The target is a bacterial Fe-S oxidoreductase.

Target sequence: MSEAVKRVQELLKLPQYLCNMCGKCCKIATFKGGLSYEEIKKLAESTDEDPSQIEGAKDFLSIFAPYNSRKEAEEAGVGFIDRVLERFGKDSDVSFFYCKFIGENNSCLIHEDRPLLCRMYPIPHERTFYNPGCGFEEQGKKNWQEIENIIEDLRKKHQ

Starting minibinder: SRERAVRRGKREIEEEVEKVERSGNPVATEFARLMLELFELLMLDDPNLTPSEIRDLASFLIDVIRVFHIYQQFQ

This is the structural model for those sequences.
């Protein structure tokens, strides 16, 4: 296997030891558009929506459950909710969710059987959103820059 | 054969790109197209990859495209 192929695979999958176990991505999650639990369920049960949105809704519900109220989410997320609300609009009706499998000390109750989404998160890219203090951010940004350089070098070489 | 593995890998990645394109998410679409281009460039760059290595790379890039796209929906 070529050095370039090996390097691309290494760069696109960040090592899991970079995670600092802050729990933010497990304790506070949103679905695109700030959709409520009922709206996500309707999307997951849909037959006439875009298949990738249906699949995303099903995957989300397999991992996340709704908080009973925004107050409950605020208590769990200690200051993080405000930053999400800045993104969606301060008066938005954004619904918040938590991972059903989060355990003590932000451990994962299904560690060995984690879905692909959790095992590969985050994918480095210039548009990737990192939670504040995420252990992946610094290396993820460096990895994406190197991927861009590899792509540009390959474009020149095979022009 | 190597040639069959390349054609199959390319087709499978193209199918995933088409799914992402239909979703209408421009960031995810740009990323998916870049991953397809990267696959094609790597196929040109290393003519000695085995069919197994080509299949594994295509599968990996499909997973990368899917995970990135799904997390764009979680945002």
């Amino acid at each position: 296997m070529s050095e370039a192929v090996k390097r691309v695979q290494e760069l696109l999958k960040l090592p899991q030891y970079l995670c600092n176990m802050c729990g933010k991505c497990c304790k506070i999650a949103t679905f695109k558009g700030g959709l409520s639990y009922e709206e996500i369920k309707k999307l997951a049960e849909s037959t006439d929506e875009d298949p990738s949105q249906i699949e995303g809704a099903k995957d989300f519900l397999s991992i996340f459950a709704p908080y009973n109220s925004r107050k409950e989410a605020e208590e769990a997320g200690v200051g993080f909710i405000d930053r999400v609300l800045e993104r969606f609009g301060k008066d938005s009706d954004v619904s918040f969710f938590y991972c059903k499998f989060i355990g003590e000390n932000n451990s994962c109750l299904i560690h060995e059987d984690r879905p692909l989404l959790c095992r590969m998160y985050p994918i480095p890219h210039e548009r990737t959103f990192y939670n504040p203090g995420c252990g992946f951010e610094e290396q993820g940004k460096k990895n994406w820059q190197e991927i861009e350089n590899i792509i540009e070098d390959l474009r020149k070489k095979h022009q | 054969s190597r040639e069959r593995a390349v054609r199959r890998g390319k087709r499978e990645i193209e199918e995933e790109v088409e799914k992402v394109e239909r979703s209408g998410n421009p960031v995810a679409t740009e990323f998916a197209r870049l991953m397809l281009e990267l696959f094609e460039l790597l196929m040109l760059d290393d003519p000695n990859l085995t069919p197994s290595e080509i299949r594994d790379l295509a599968s990996f890039l499909i997973d990368v495209i899917r995970v990135f796209h799904i997390y764009q929906q979680f945002q």

All structures and outcomes here are computer predictions of binding, and none was measured.

The first design changed R to M at position 22 and D to L at position 56. Binder R22 had only grazed target D50, and D56 had no lasting contact with the target. The pair was predicted to be neutral, so the starting sequence remained the parent. M22 still only grazed D50 and L56 found no partner, suggesting that both positions were peripheral.

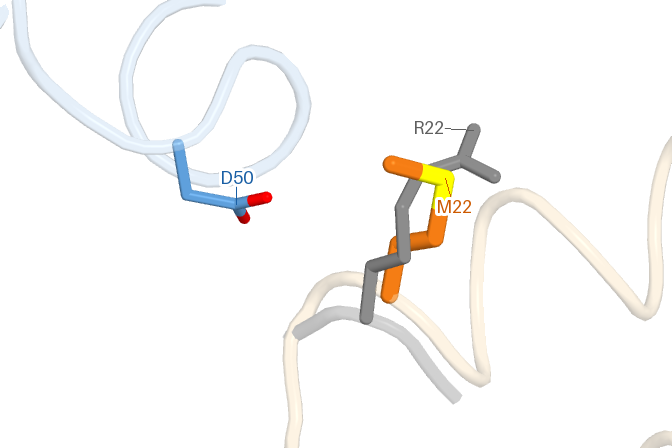
R to M at position 22 beside target D50, with the old side chain gray, the new one orange and target residues blue. In every panel, a dashed line is a polar contact in that particular model; the text goes by what most predictions agree on, which may be fewer bonds.

Next came F to L at position 74 with Q to F at position 75. Binder F74 had nestled among target F31, F60, F64 and L117, while Q75 had only glancing contacts. The modelled interaction was about as strong as before, and neither edit was kept. L74 held on to target F60 alone from that cluster, and the backbones of L74 and F75 hydrogen-bonded to target T30 and R87, respectively. Those gains may have offset the smaller side chain at 74.

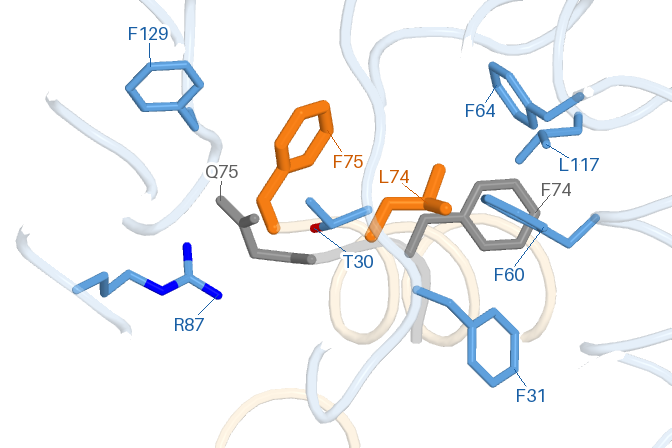
F to L at position 74 and Q to F at position 75, with target T30, F31, F60, F64, R87, L117 and F129.

An L to F edit at position 38 enlarged a side chain that had rested against target V8. It was predicted to be tolerated, leaving the parent in place. F38 also reached target I150, I151 and L154, but binder M35 lost target W144 and binder L42 lost target A4 and V5. The ring seemed to gain contacts at its neighbors' expense.

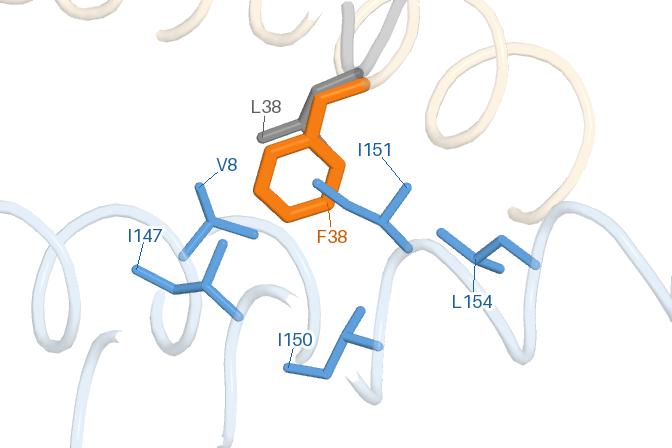
L to F at position 38, with target V8, I147, I150, I151 and L154.

The following design combined E to K at position 53 with Y to K at position 71. Binder E53 had touched target M1 and hydrogen-bonded to its backbone, and Y71 had lain against target L117 and Y121. The edits were expected neither to help nor to hurt, and were dropped. K53 still touched M1 without the hydrogen bond, and K71 retained Y121. Lysine's long hydrocarbon stem may have supplied enough of the original packing.

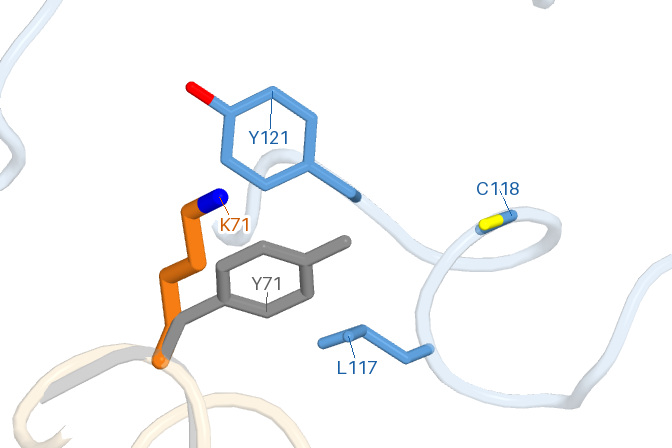
Y to K at position 71, with target L117, C118 and Y121.

Changing E to Q at position 37 took the charge off a residue that had formed a salt bridge with target R155. Predicted binding held steady, and the parent stayed. Q37 hydrogen-bonded to the same arginine, so a neutral partner apparently served about as well.

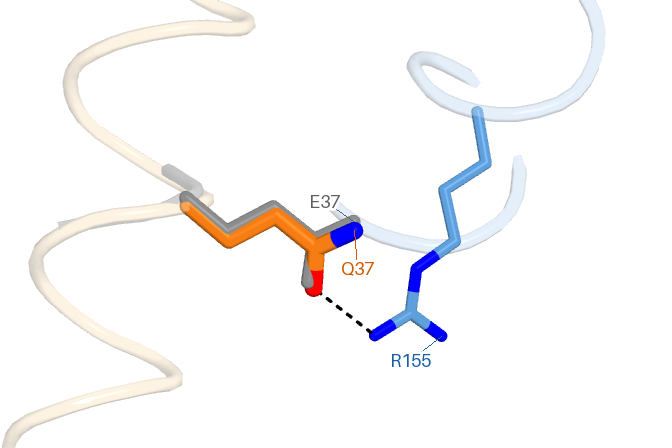
E to Q at position 37, with target R155.

In the binder's loop, D to A at position 46 removed a side chain from a residue that had hydrogen-bonded to target S2. This was predicted to make little difference and was not retained. A46 merely brushed target S2 and V5. The lost bonds were probably worth little at the end of the target chain, where water could replace them.

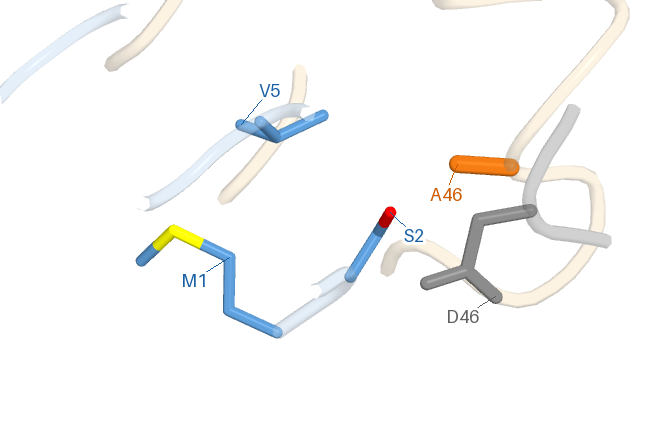
D to A at position 46, with target M1, S2 and V5.

Another design paired K to L at position 19 with Q to M at position 73. Binder K19 had skimmed target D50 and S52. Q73 had hydrogen-bonded to the backbone of target S52 and made a backbone-to-backbone bond with target K32. The modelled interaction got stronger, and this design became the parent. M73 kept the K32 bond and settled against target F31, S52 and Q53, while L19 hardly touched the target. Nearby, binder I70 gained target G56, and binder Y71 gained target P122 and a hydrogen bond to the Y121 backbone. Methionine's flexible, nonpolar fit beside an aromatic ring was the likelier explanation, though neither edit was tested alone.

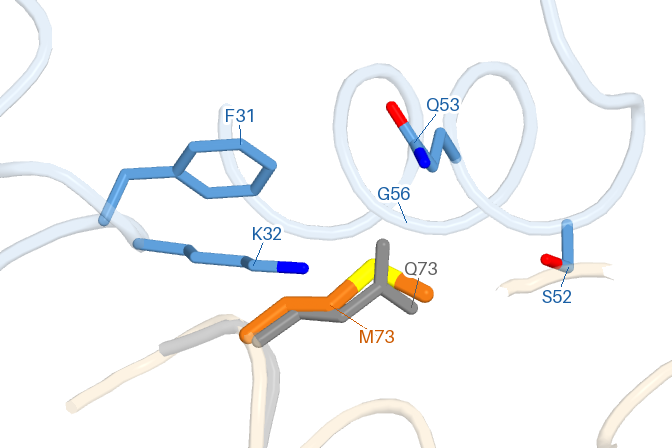
Q to M at position 73, with target F31, K32, S52, Q53 and G56.

On that new parent came D to G at position 45 and F to Y at position 60. Binder D45 had touched target L154, with a salt bridge to K157 and a hydrogen bond to H158. Binder F60 had leaned on target Q9 and L12. Together the edits were predicted to be tolerated, without displacing the parent. G45 gave up nearly all its contacts, whereas Y60 kept its packing and added a hydrogen bond to the Q9 backbone. A loss and a gain may have cancelled, or both may have been minor.

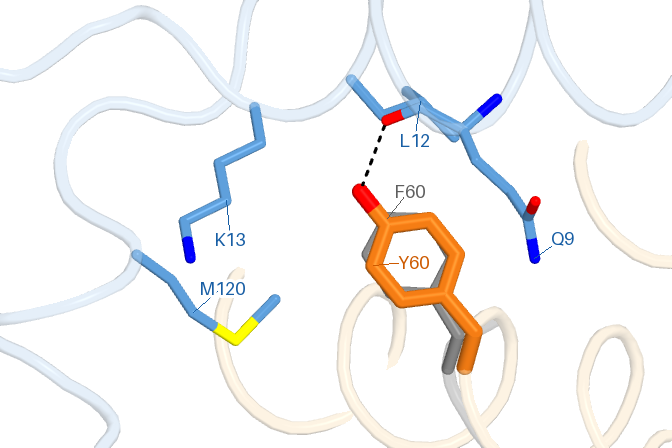
F to Y at position 60, with target Q9, L12, K13 and M120.

The next edits were D to M at position 46 and D to T at position 63. Binder D46 had bonded to target S2, and D63 had sat against target L116 and M120. The modelled interaction hardly moved, so both were set aside. M46 spread over target S2, A4 and V5, but binder L42 lost A4 and V5, which looked like one residue taking over another's job. T63 kept the aspartate's partners.

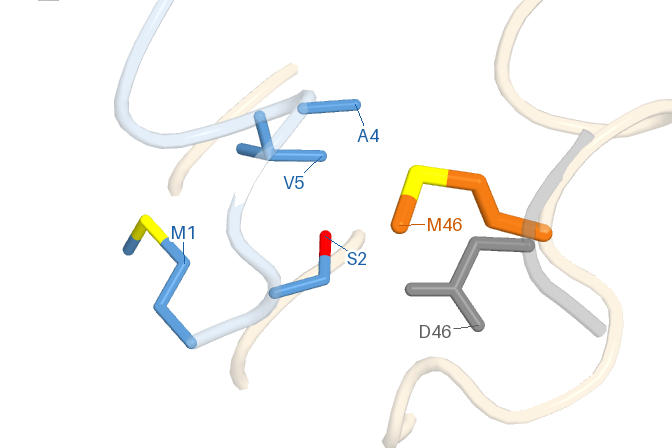
D to M at position 46, with target M1, S2, A4 and V5.

H to L at position 69 was tried with Q to D at position 72. Binder H69 had been in faint contact with target S52, and Q72 had no consistent partner. No real change in binding was predicted, and the parent stood. The binder sat differently on the target, with L69 against target K32 and D72 hydrogen-bonded to the backbone of target G33. Binder V67 lost target L116 and binder I70 lost target G56, so the move seemed to trade one set of contacts for another.

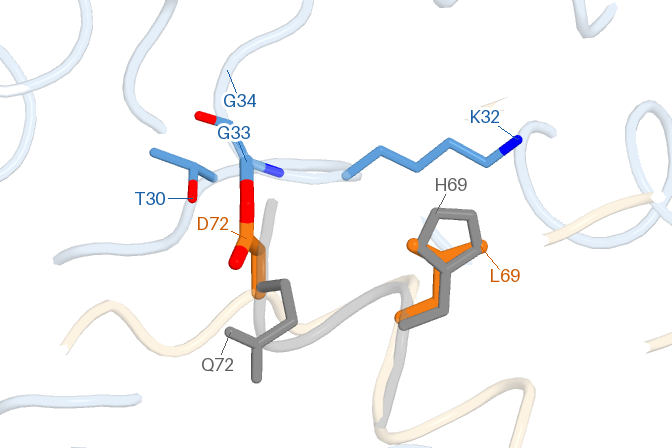
Q to D at position 72 and H to L at position 69, with the old binder overlaid on the new pose and target T30, K32, G33 and G34 drawn.

Then came E to K at position 37 and L to V at position 44. Binder E37 had paired with target R155, and L44 had touched target H158. This combination was predicted to be neutral and was not carried forward. V44 still reached H158, while K37 no longer engaged the target. Since even reversing the charge was tolerated here, the salt bridge probably contributed little.

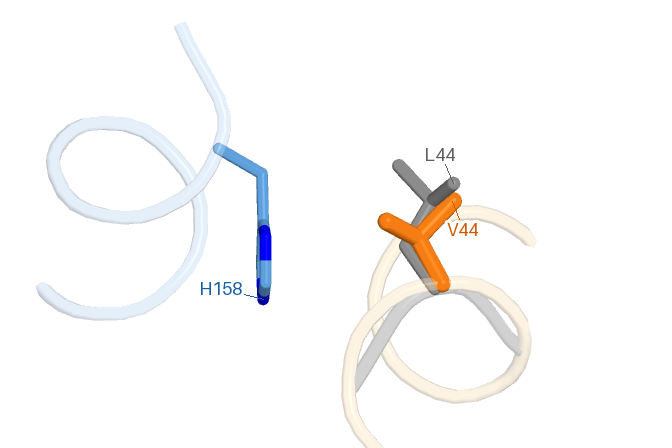
L to V at position 44, with target H158.

An F to V edit at position 31 shrank a binder side chain that had contacted target I123, H125 and W144. It was expected to leave binding much as it was, and the parent was retained. V31 kept only H125, and binder M35 and V64 lost target W144 and M120, respectively. The contacts did not explain why so much packing could go without a penalty.

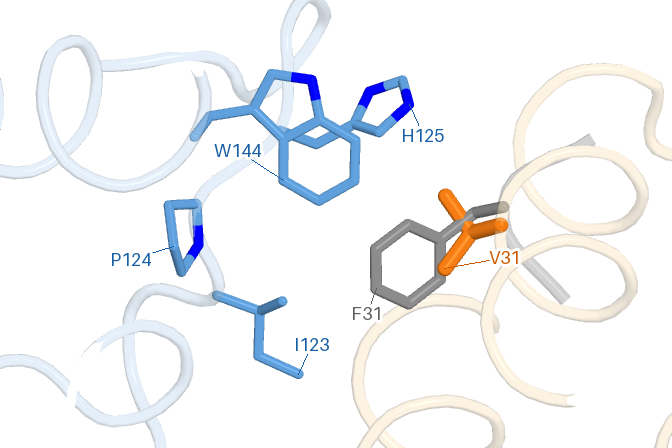
F to V at position 31, with target I123, P124, H125 and W144.

The next design changed I to K at position 70, where the isoleucine had lain against target G56 and L117. The edit was predicted to be advantageous, and this design took over as the parent. K70 kept the L117 contact and formed salt bridges with target E55 and D59. Lysine likely suited this boundary between nonpolar and acidic surface, with its stem covering the leucine and its charged tip reaching the carboxylates.

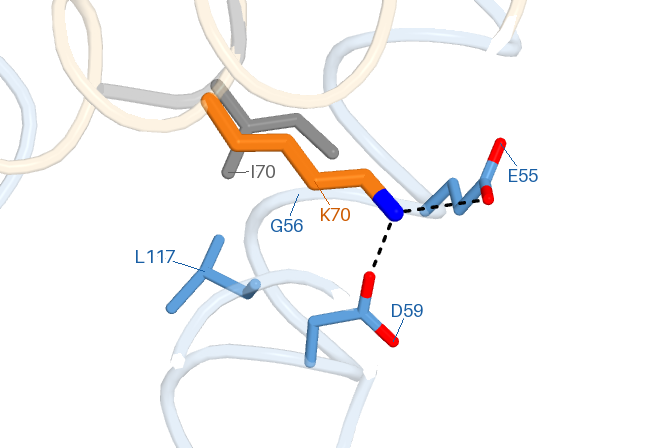
I to K at position 70, with target E55, G56, D59 and L117.

L to Q at position 41 was then combined with F to M at position 68. Binder L41 had rested on target L154 and R155, and F68 on target I123 and H125. The pair was expected to hurt and was discarded. Q41 kept L154 and hydrogen-bonded to target H158, but lost R155, and binder D45 lost its own bond to H158. M68 retained the ring's partners. A polar amide in place of leucine, or the loss of a broad aromatic face, could have been responsible, and the two were not separated.

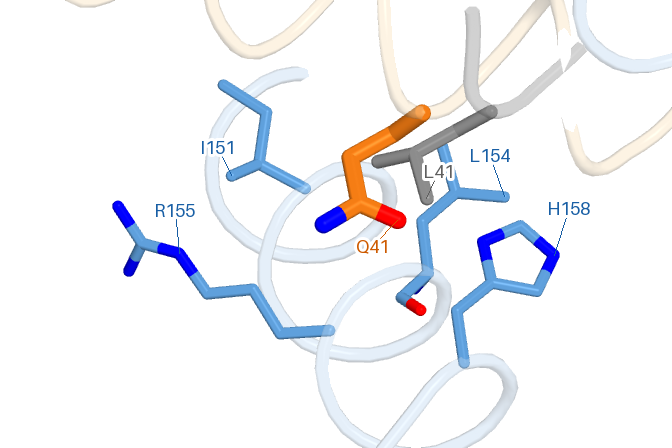
L to Q at position 41, with target I151, L154, R155 and H158.

A Y to Q edit at position 71 replaced a ring that had lain along target L117, Y121, P122 and I123 and hydrogen-bonded to the backbone of target L117, M120 and Y121. The modelled interaction stayed about level, as did the choice of parent. Q71 still touched Y121 and P122, and bonded instead to target T128 and the I123 backbone. This stretch of the target apparently offered alternative hydrogen bonds that could compensate.

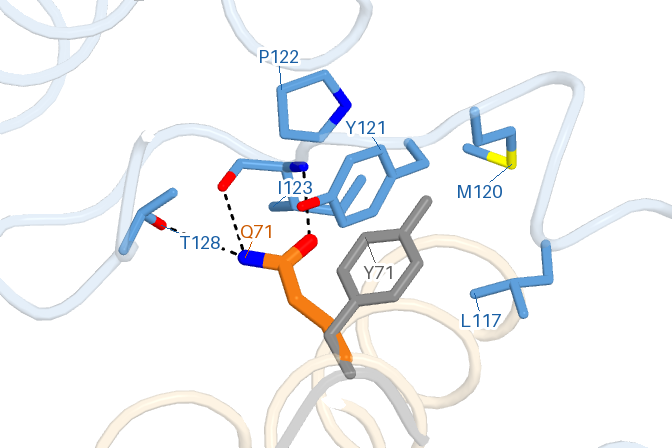
Y to Q at position 71, with target L117, M120, Y121, P122, I123 and T128.

R to A at position 22 came with D to N at position 63. Binder R22 had been on the fringe of target D50, and D63 against target L116 and M120. The edits were predicted to be tolerated but were not adopted. A22 and N63 reproduced the old contacts. Together with the earlier threonine, this suggested that position 63 did not need a charge.

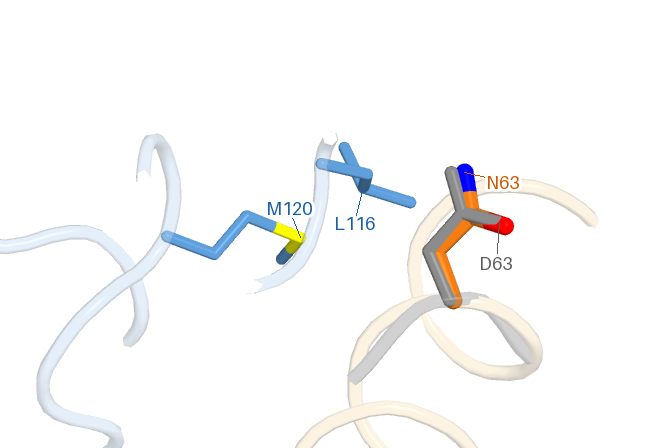
D to N at position 63, with target L116 and M120.

The design after that changed F to N at position 74. In this parent, the ring had been surrounded by target F31, D59, F60, F64 and L117. The modelled interaction got weaker, and the phenylalanine stayed. N74 touched only target F60 from that group and made a backbone hydrogen bond to target T30, while binder K70 lost packing against target E55 and D59. A small polar residue probably suited this aromatic pocket poorly. Leucine had made similar contacts without a penalty, perhaps because it was nonpolar, although it came with a second edit and on an earlier parent.

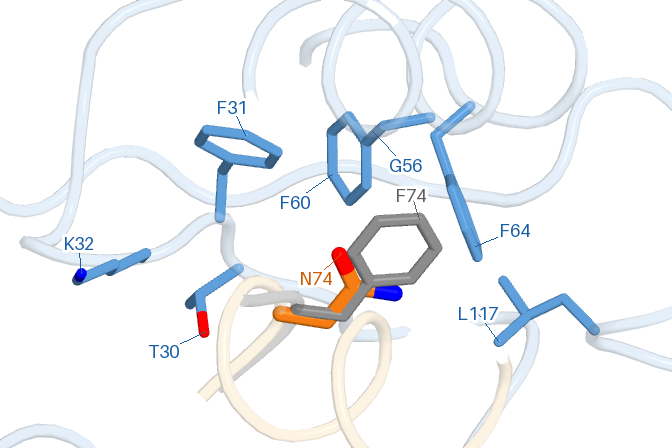
F to N at position 74, with target T30, F31, K32, G56, F60, F64 and L117.

K to R at position 10 altered a first-helix residue with no persistent contact with the target. The prediction was essentially unchanged, and the edit was left out. R10 found no partner either, consistent with a conservative swap away from the interface.

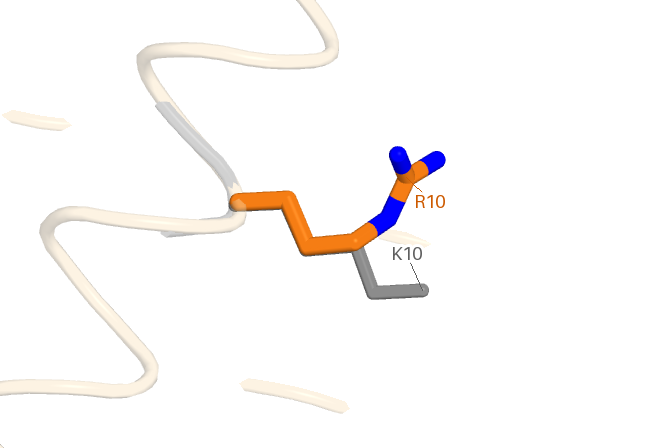
K to R at position 10, with no target residue near enough to draw.

L to F at position 57 was tried alongside Y to Q at position 71. Binder L57 had contacted target V5 and Q9, and Y71 had both touched and hydrogen-bonded to the target segment around Y121. The combination was expected neither to help nor to hurt, so the parent remained. F57 added target V8, binder L49 lost target M1, and Q71 again bonded to target I123 and T128. Since Q71 alone had been neutral, the larger ring at 57 seemed to add little.

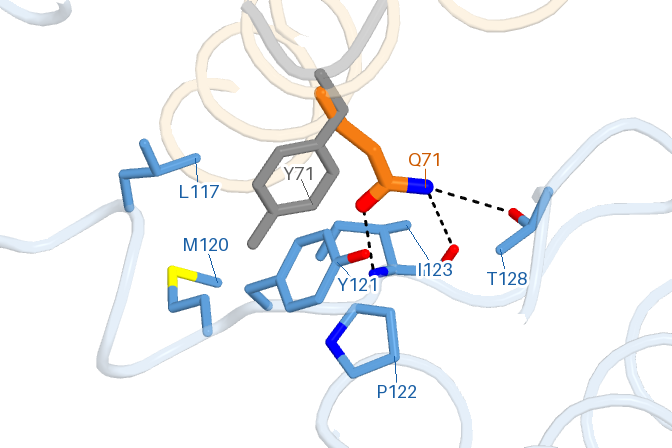
Y to Q at position 71 in the design that also changed position 57, with target L117, M120, Y121, P122, I123 and T128.

The best design overall carried K to L at position 19, Q to M at position 73 and I to K at position 70. It was predicted to bind better than the start, with a confidently modelled interface.

Final sequence: SRERAVRRGKREIEEEVELVERSGNPVATEFARLMLELFELLMLDDPNLTPSEIRDLASFLIDVIRVFHKYQMFQ

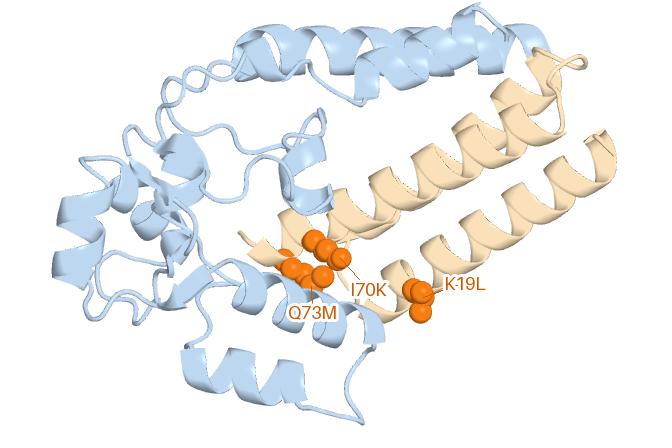
The final complex, with the target pale blue, the binder pale orange and the side chains that differ from the start shown as orange spheres.

For this target, the predictions favor a nonpolar core across the binder's second and third helices, with the clearest preferences near its C-terminus. They favor lysine at 70, bridging target L117 and the acidic E55 and D59, and a large hydrophobic residue at 74 among target F31, F60 and F64. Methionine at 73, against target F31, is favored with the caveat that it arrived with L19. Binder L41 and F68 are best preserved, since replacing them together was predicted to be damaging. Binder L34, L42, V64 and V67 also line the core but were never varied.

The predictions were more forgiving at binder positions 31, 37, 46, 63 and 71, and extra bulk at 38 or 57 brought no expected gain. They argue against a small polar residue at 74, and against assuming that an added contact will help when it displaces a neighbor's.